# Side-chain chemistry at the interface of a minibinder and NusB

A protein surface that mixes aromatic and aliphatic side chains with acidic ones poses a double problem: a partner must cover the nonpolar groups closely without leaving nearby charges poorly matched. Such a site was examined on the transcription antitermination protein NusB from Fodinicurvataceae, using a 71-residue helical minibinder. All structures and binding effects described here were predicted; none was measured.

Target sequence: MAEPAKHKDRKPRPGGGKRRAARLAAVQALYQIEIAGIDPDAVVLEFLQHRVNEEIDGHALGELDQALFAELVREVHARRGELDDMLSAVVDEAWSVERLDTLLRVLLRAGLYELAYKFEVPARAAIAEYVGIAHDFFFGKEPAMANGMLDRLARSLREEEFAE

Starting binder: MSKEEAAEEAVELLEEALKNGGNLDPELKEKIVELMRKLPEEDVMKIFKIVEMATGEGYKILREIVEELRK

Backbone model:
């Protein structure tokens, strides 16, 4: 008989904050690209130069996973057509990807990219990170919508993680 | 109109201004300010975070909106 789980203190994994910061920064960069039409490589370079030379509110800005950040911005943008096609398969019939708020659309693209291409990241962990970002920026149904859409896609893309 | 709907509309109008080079004509500015005055401070701060993500023209718009909200 397995011993029951007792009370335990859980600490964030080392490096988890670096990856979380990279995801948030990537969503921000992807949003800037979409709104302002800036070249993805220019945005990545500017962000990394800015992070090296700036502190905000006493926090060191070198704490993000720069490789993950650059990958997310470049690859998600490059694959946006493919990612939008996949999102279209799970969006409500009355809606389209183009009708999604711009920030929600880029957030979903980034989340879906990780589900489809970053298998070293557990699907539920990736979903939780992007839904958490959605809670920072949205006022209504968007975080729940993102959770439902990404969960449906993850169950298709990562069947073995969701086997029951 | 719910607070969530007002916030979403304000963001849509701000995004339109950002796409047009950050220009905020007086009529658009007035509508945005009207929507934002209906919102609790928490929601206003979320909108400011969104505008800050479009840093170039975003700061220009943010200054104009903050000035109107202080009146």
């Amino acid at each position: 008989m397995a011993e029951p789980a007792k009370h335990k203190d859980r600490k964030p994994r080392p490096g988890g904050g670096k990856r979380r910061a990279a995801r948030l920064a990537a969503v921000q960069a992807l949003y800037q690209i979409e709104i302002a039409g800036i070249d993805p490589d220019a945005v990545v370079l500017e962000f990394l130069q800015h992070r090296v030379n700036e502190e905000i509110d006493g926090h060191a800005l070198g704490e993000l996973d720069q490789a993950l950040f650059a990958e997310l911005v470049r690859e998600v943008h490059a694959r946006r057509g493919e990612l939008d096609d996949m999102l279209s398969a799970v969006v409500d019939e009355a809606w389209s990807v183009e009708r999604l708020d711009t920030l929600l659309r880029v957030l979903l693209r980034a989340g879906l990219y990780e589900l489809a291409y970053k298998f070293e990241v557990p699907a539920r962990a990736a979903i939780a990170e992007y839904v958490g970002i959605a809670h920072d920026f949205f006022f209504g149904k968007e975080p729940a919508m993102a959770n439902g859409m990404l969960d449906r896609l993850a169950r298709s893309l990562r069947e073995e993680e969701f086997a029951e | 109109m719910s607070k969530e709907e007002a916030a979403e509309e304000a963001v849509e109008l701000l995004e339109e201004a950002l796409k047009n080079g950050g220009n905020l004509d007086p009529e658009l500015k007035e509508k945005i300010v009207e929507l934002m005055r209906k919102l609790p401070e928490e929601d206003v701060m979320k909108i400011f975070k969104i505008v800050e993500m479009a840093t170039g023209e975003g700061y220009k718009i943010l200054r104009e909106i903050v000035e109107e909200l202080r009146k």

The starting binder could not be placed on NusB with confidence. Each mutant was built on, and compared with, the best design up to that point, termed the template. All mutations were in the binder.

## The acidic patch and the phenylalanine loop

In terms of predicted binding, p.Glu8Gly/p.Gly56Pro made the binder superior to the starting design, and this mutant became the template. A pose emerged in which binder Gly8, in helix 1, made no persistent contact and Pro56, in helix 4, only grazed target Gln32. Removing an acid or stiffening the backbone may have helped, but these sparse contacts did not explain the gain.

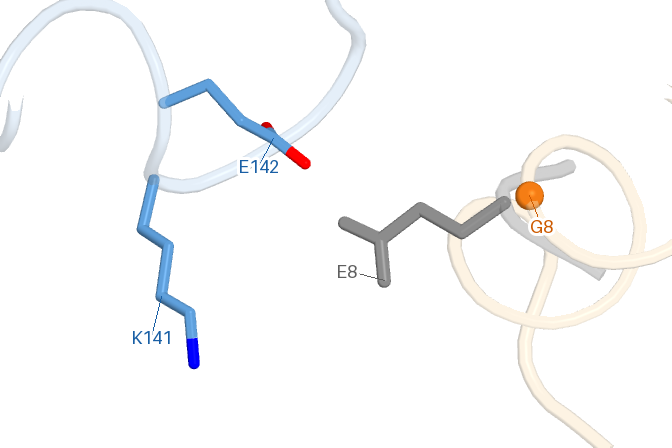
The p.Glu8Gly site with target Lys141 and Glu142, showing the old side chain in gray, the new in orange and target residues in blue. Only one of the repeated predictions is pictured each time, with dashes for its possible hydrogen bonds; the text counts only contacts that most of the models share.

Introduced into helix 3, p.Lys46Arg/p.Ile47Leu compromised the computed affinity. Binder Lys46 had rested against Phe139 in a target loop, which Ile47 just brushed, and the mutant had no reliable pose. Charge and hydrophobicity were preserved, suggesting that shape mattered at one or both positions.

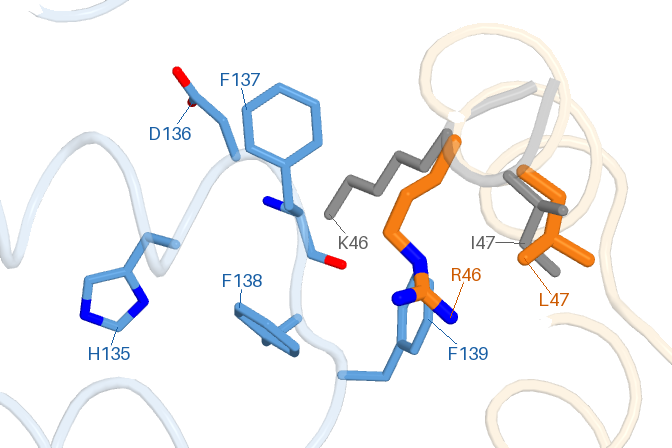
The p.Lys46Arg/p.Ile47Leu mutant laid onto the template's pose, beside target residues His135 to Phe139.

All told, the p.Gly8Arg/p.Asp43His mutant was predicted to bind more strongly, and both mutations were carried forward. Where glycine had offered nothing, binder Arg8 packed against target Asp101 and formed a salt bridge with it. His43, in helix 3, lay on target Phe139 as the aspartate had, while binder Lys46 gained a hydrogen bond to the backbone of target His135. The new charge pair was a plausible, though not isolated, cause.

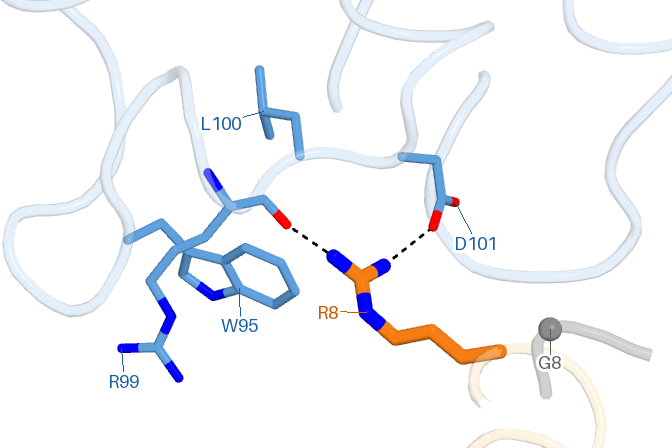
The p.Gly8Arg site with target Trp95, Arg99, Leu100 and Asp101.

When p.Arg8Leu/p.Glu42Trp was evaluated, the result was a far looser predicted binder than the template, with no dependable pose. Leucine could not replace the salt bridge to target Asp101, and tryptophan may have been too bulky where binder Glu42, in helix 3, had met target Phe139.

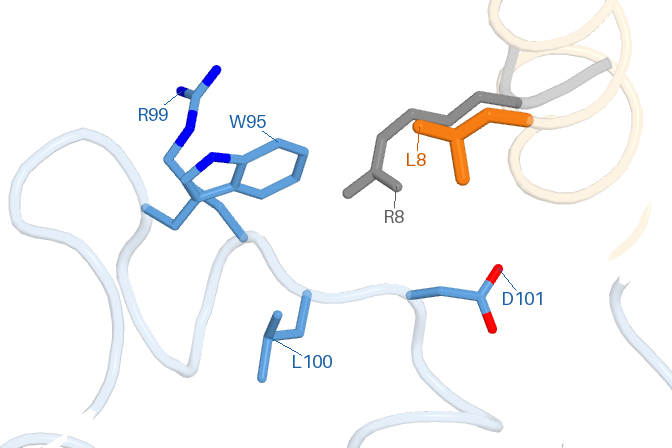
The p.Arg8Leu site with target Trp95, Arg99, Leu100 and Asp101.

## The surface around target Tyr31

The pair p.His43Val/p.Ile50Tyr was expected to lower affinity sharply. Binder His43 had touched target Phe139, and Ile50, in helix 3, had fitted against target Tyr31, Leu103 and Phe137. No convincing pose remained, perhaps because a larger, hydroxyl-bearing ring was ill suited to that nonpolar cluster.

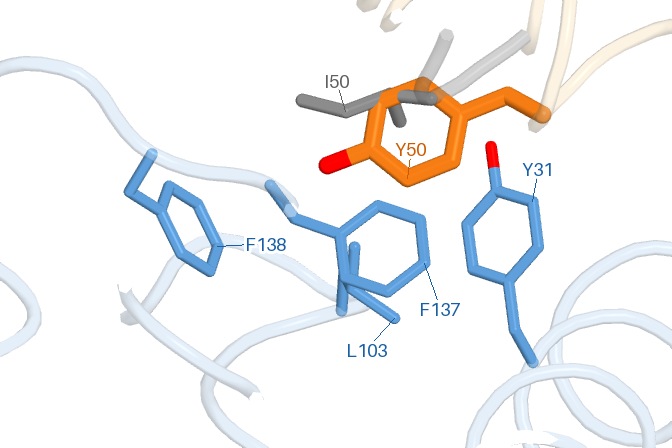
The p.Ile50Tyr site with target Tyr31, Leu103, Phe137 and Phe138.

After p.Lys19Tyr/p.Lys49Glu, the binder showed a large loss in modelled affinity and could no longer be placed reliably. Its Lys19, in helix 1, had leaned on target Ile35, and its Lys49, in helix 3, on target Phe137. Lysine can pack through its methylene chain, whereas the shorter glutamate would also have brought negative charge near target Asp136.

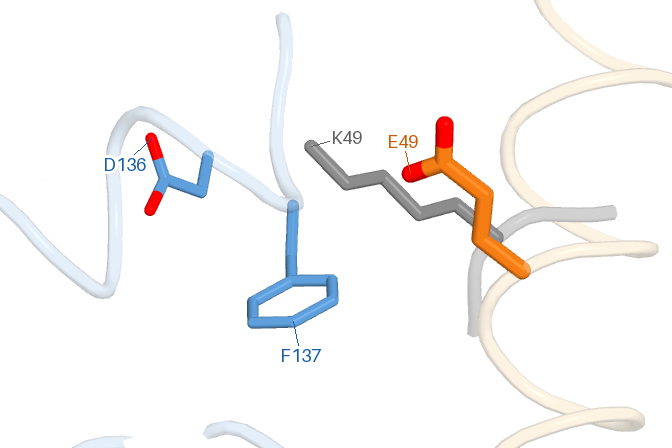
The p.Lys49Glu site with target Asp136 and Phe137.

For predicted binding, p.Glu15Arg/p.Met53Lys left the binder far inferior to the template, its pose undefined. Binder Glu15, in helix 1, had hydrogen-bonded to target Tyr31 and Thr102 while packing on Tyr31 and Ile35. Binder Met53, in helix 3, had covered target Val27, Gln28, Tyr31, Leu103 and Phe137, its backbone hydrogen-bonded to Gln32. Losing an acceptor and burying a charge could each have been costly.

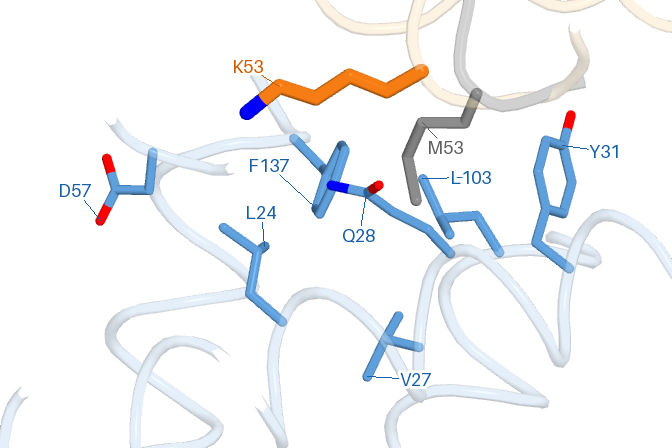
The p.Met53Lys site with target residues including Val27, Gln28, Tyr31, Leu103 and Phe137.

With p.Glu15Met/p.Thr55Leu, computed affinity was severely compromised and the pose again became uncertain. Binder Thr55, in a loop, had made only glancing contact with target Gln32. Methionine retained roughly the reach of binder Glu15 but lacked its carboxylate, so the bonds to target Tyr31 and Thr102 were the likelier loss.

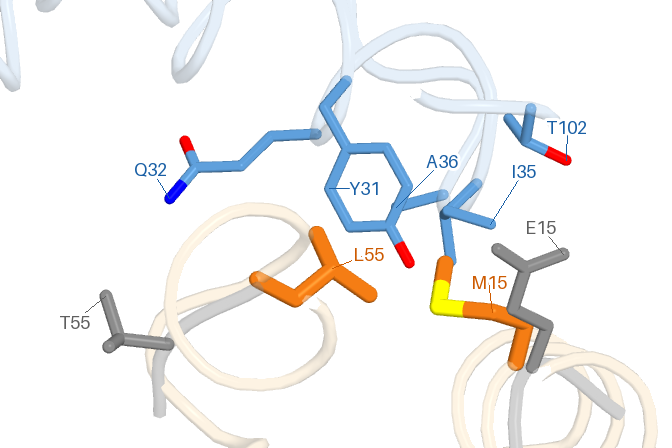
The p.Glu15Met/p.Thr55Leu mutant laid onto the template's pose, with target Tyr31, Gln32, Ile35, Ala36 and Thr102.

Overall, the p.Arg8Asp/p.Lys19Arg mutant bound more weakly in the prediction. Binder Arg19 kept the contact with target Ile35, and the backbone of binder Ala54 gained a hydrogen bond to target Gln32. Binder Asp8, however, sat close to target Asp101 and Glu142, presumably exchanging a salt bridge for repulsion.

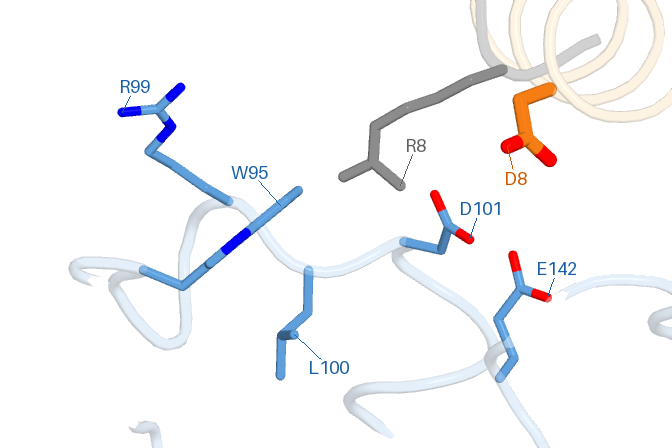
The p.Arg8Asp site with target Trp95, Arg99, Asp101 and Glu142.

Evaluation of p.Lys19Arg/p.Met53Leu gave a much looser predicted binder. Binder Arg19 still met target Ile35, but Leu53 packed only on target Gln28. The pose shifted, and binder Glu15 lost its hydrogen bond to target Thr102. The shorter, branched leucine apparently could not span the surface methionine had covered, although a contribution from Arg19 was not excluded.

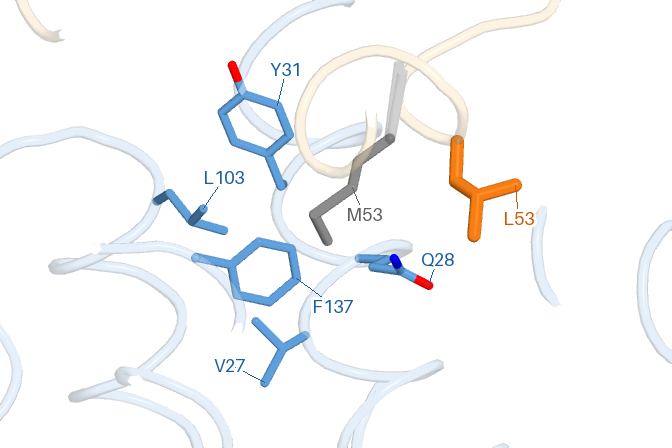
The p.Met53Leu site with target Val27, Gln28, Tyr31, Leu103 and Phe137.

The combination p.Met53Trp/p.Thr55Gly was expected to raise affinity, and it became the template. Binder Trp53 preserved the methionine's contacts, including the backbone hydrogen bond to target Gln32, and also reached target Leu24. Gly55, like the threonine, scarcely met that glutamine. Wider nonpolar coverage by the indole was the probable explanation, though glycine may also have eased the loop.

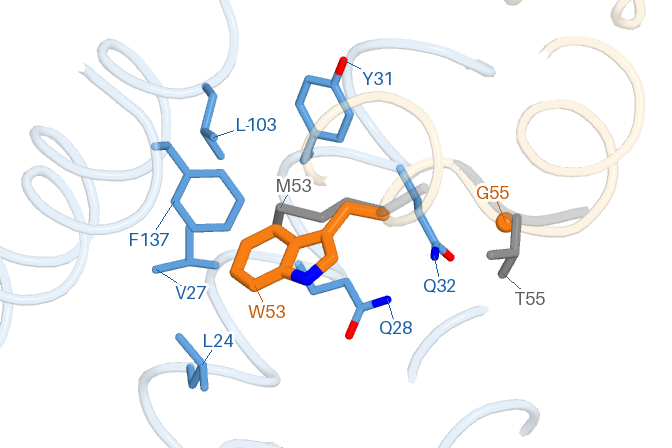
The p.Met53Trp/p.Thr55Gly sites with target Leu24, Val27, Gln28, Tyr31, Gln32, Leu103 and Phe137.

## The flanks of the hydrophobic patch

Following p.Arg8Leu/p.Lys49Leu, modelled affinity fell far below that of the template, and no trustworthy pose was found. The binder gave up both the Arg8 salt bridge to target Asp101 and the lysine that had lain on target Phe137. Added hydrophobicity evidently did not compensate for these long cationic side chains.

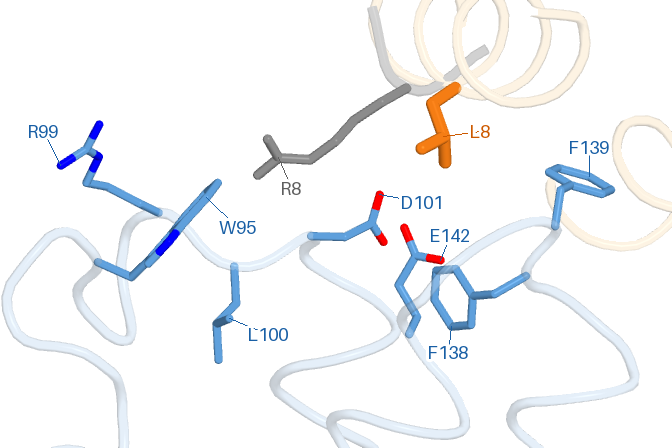
The p.Arg8Leu site with target residues including Trp95, Asp101, Phe138 and Glu142.

As a predicted ligand of NusB, the p.Arg8Glu/p.His43Lys mutant was greatly inferior to the template. Binder Glu8 traded the salt bridge with target Asp101 for one with Lys141, but lay near the like charge of Glu142. Binder Lys43 maintained contact with target Phe139, while binder Leu18 lost its packing on target Ile35. A salt bridge alone was thus no guarantee of a good fit.

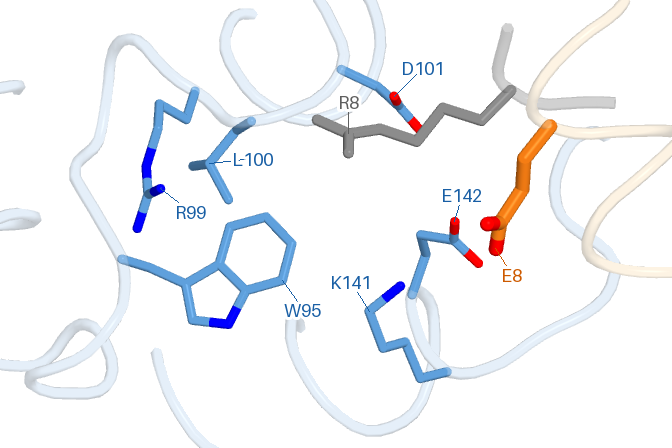
The p.Arg8Glu site with target residues including Asp101, Lys141 and Glu142.

Once introduced, p.Leu18Ser/p.Lys49Gln cut the computed affinity steeply and left the pose unresolved. Serine was probably too small and polar to cover target Ile35 as binder Leu18 had from helix 1. Glutamine also removed the charge and some of the length of the lysine beside target Phe137.

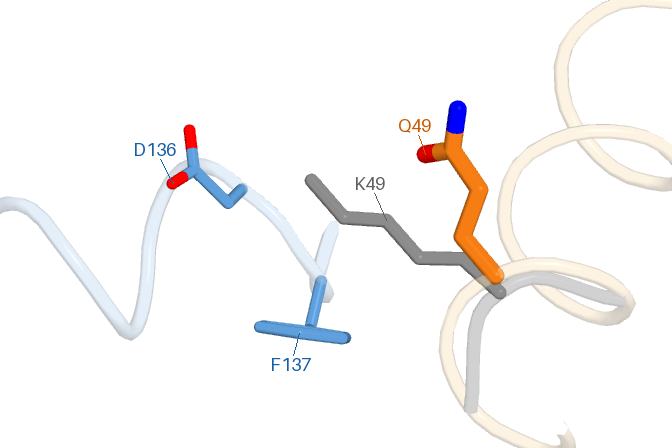
The p.Lys49Gln site, laid onto the template's pose, with target Asp136 and Phe137.

On balance, the p.Arg8Leu/p.Leu18Phe mutant was predicted to bind far more weakly. Binder Leu8 packed on target Asp101 and Phe138, and binder Phe18 extended from target Ile35 to Ala36. This extra packing seemingly could not repay the lost salt bridge. Every mutant with Leu8 fared much worse, although each carried another mutation.

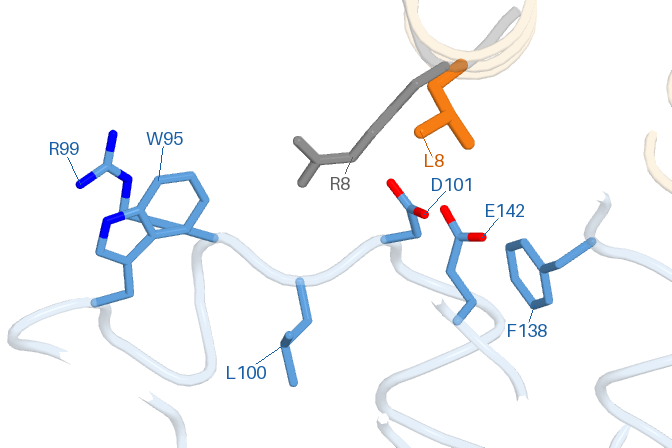
The p.Arg8Leu site with target residues including Trp95, Asp101, Phe138 and Glu142.

Assessed next, p.Glu4Asp/p.Lys46Gln yielded a looser binder in the model. The shorter binder Asp4, in helix 1, no longer held contact with target Gly140. Binder Lys46 had hydrogen-bonded to the backbone of target His135 and Phe138 and packed on Asp136, Phe137 and Phe139. Gln46 instead bonded to the backbone of target Phe137 and packed along Phe137 to Phe139. Binder Lys49 gained a bond to the target Asp136 backbone, and binder Glu12 no longer lay close to target Asp101, but neither change sufficed. Lysine's ammonium group may have suited these backbone carbonyls better.

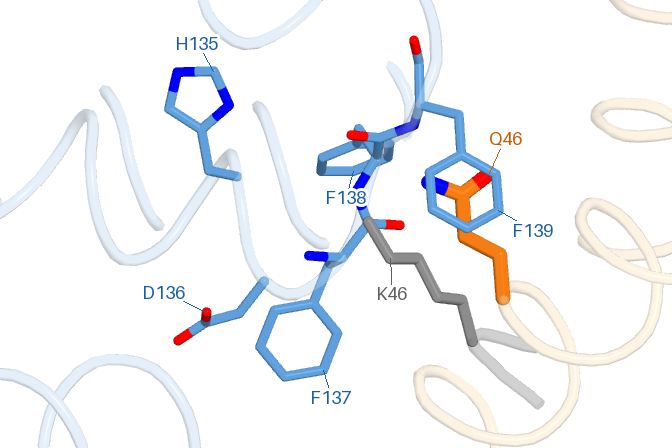
The p.Lys46Gln site with target residues His135 to Phe139.

In the binder, p.Glu15Arg/p.Ile50Ala was expected to reduce affinity greatly, and no credible pose was obtained. Arginine could not accept hydrogen bonds from target Tyr31 and Thr102 as glutamate could, and alanine probably left a gap against target Tyr31, Leu103 and Phe137.

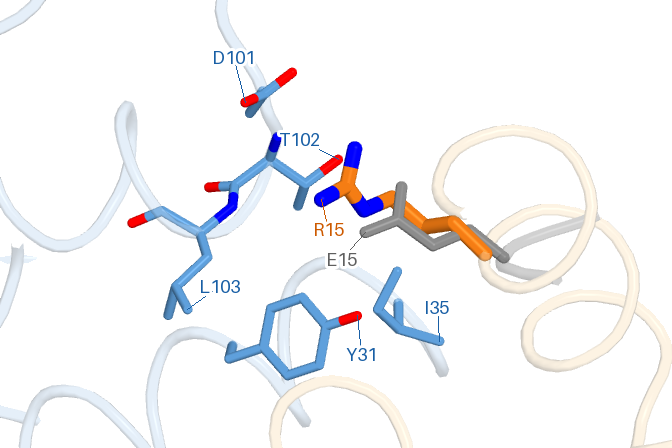
The p.Glu15Arg site, laid onto the template's pose, with target Tyr31, Ile35, Asp101, Thr102 and Leu103.

After p.Glu12Arg/p.Leu62Val, the binder showed a gain in predicted affinity, and both mutations were retained. Binder Glu12, in helix 1, had lain near the like-charged target Asp101, whereas Arg12 made no lasting contact. Position 62, in helix 4, had no stable target contact with either side chain. Relief of repulsion was a reasonable inference, though an effect of valine on the fold remained possible.

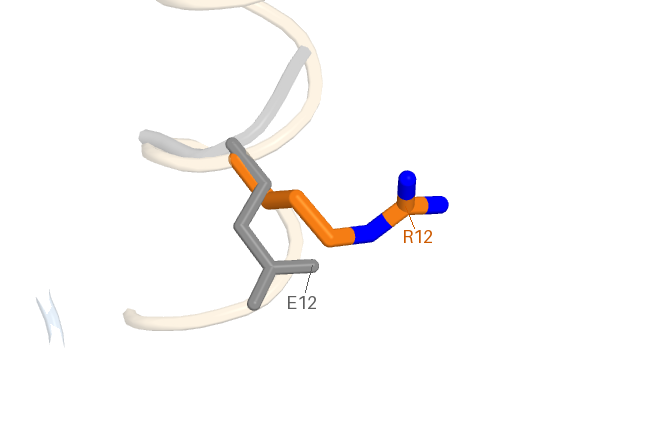
The p.Glu12Arg site, with no target residue near enough to be drawn.

## The assembled interface

The best design overall carried p.Glu8Arg/p.Glu12Arg/p.Asp43His/p.Met53Trp/p.Thr55Gly/p.Gly56Pro/p.Leu62Val. It was predicted to bind far better than the starting binder, through a confidently modelled interface.

Final binder: MSKEEAAREAVRLLEEALKNGGNLDPELKEKIVELMRKLPEEHVMKIFKIVEWAGPEGYKIVREIVEELRK

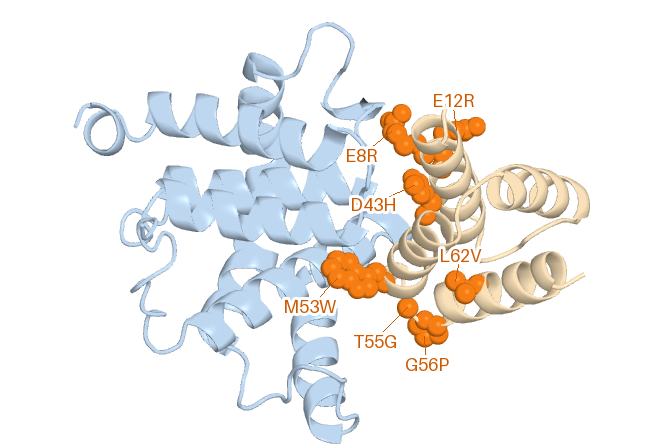
The final complex, with the target pale blue, the binder pale orange and side chains that differ from the start as orange spheres.

Because mutations came in pairs, preferences at single positions remained inferences. In binder helix 3, the predictions favored a large nonpolar side chain, Trp53, spread over target Leu24, Val27, Gln28, Tyr31, Leu103 and Phe137, with a medium aliphatic one, Ile50, beside it. They also favored long cationic side chains: Lys46 to reach the backbone of target His135 and Lys49 to lie on target Phe137. Binder Glu42 and His43 flanked target Phe139.

In binder helix 1, the predictions favored Arg8, paired with target Asp101 and packed on Trp95, and the Glu15 carboxylate as an acceptor for target Tyr31 and Thr102. Binder Leu18 and Lys19 supplied aliphatic cover for target Ile35. They disfavored acids at binder positions 8 and 12, leucine or lysine at 53, a much larger or smaller residue at 50, and the exchange of charged partners at 8, 15 or 49 for hydrophobic bulk.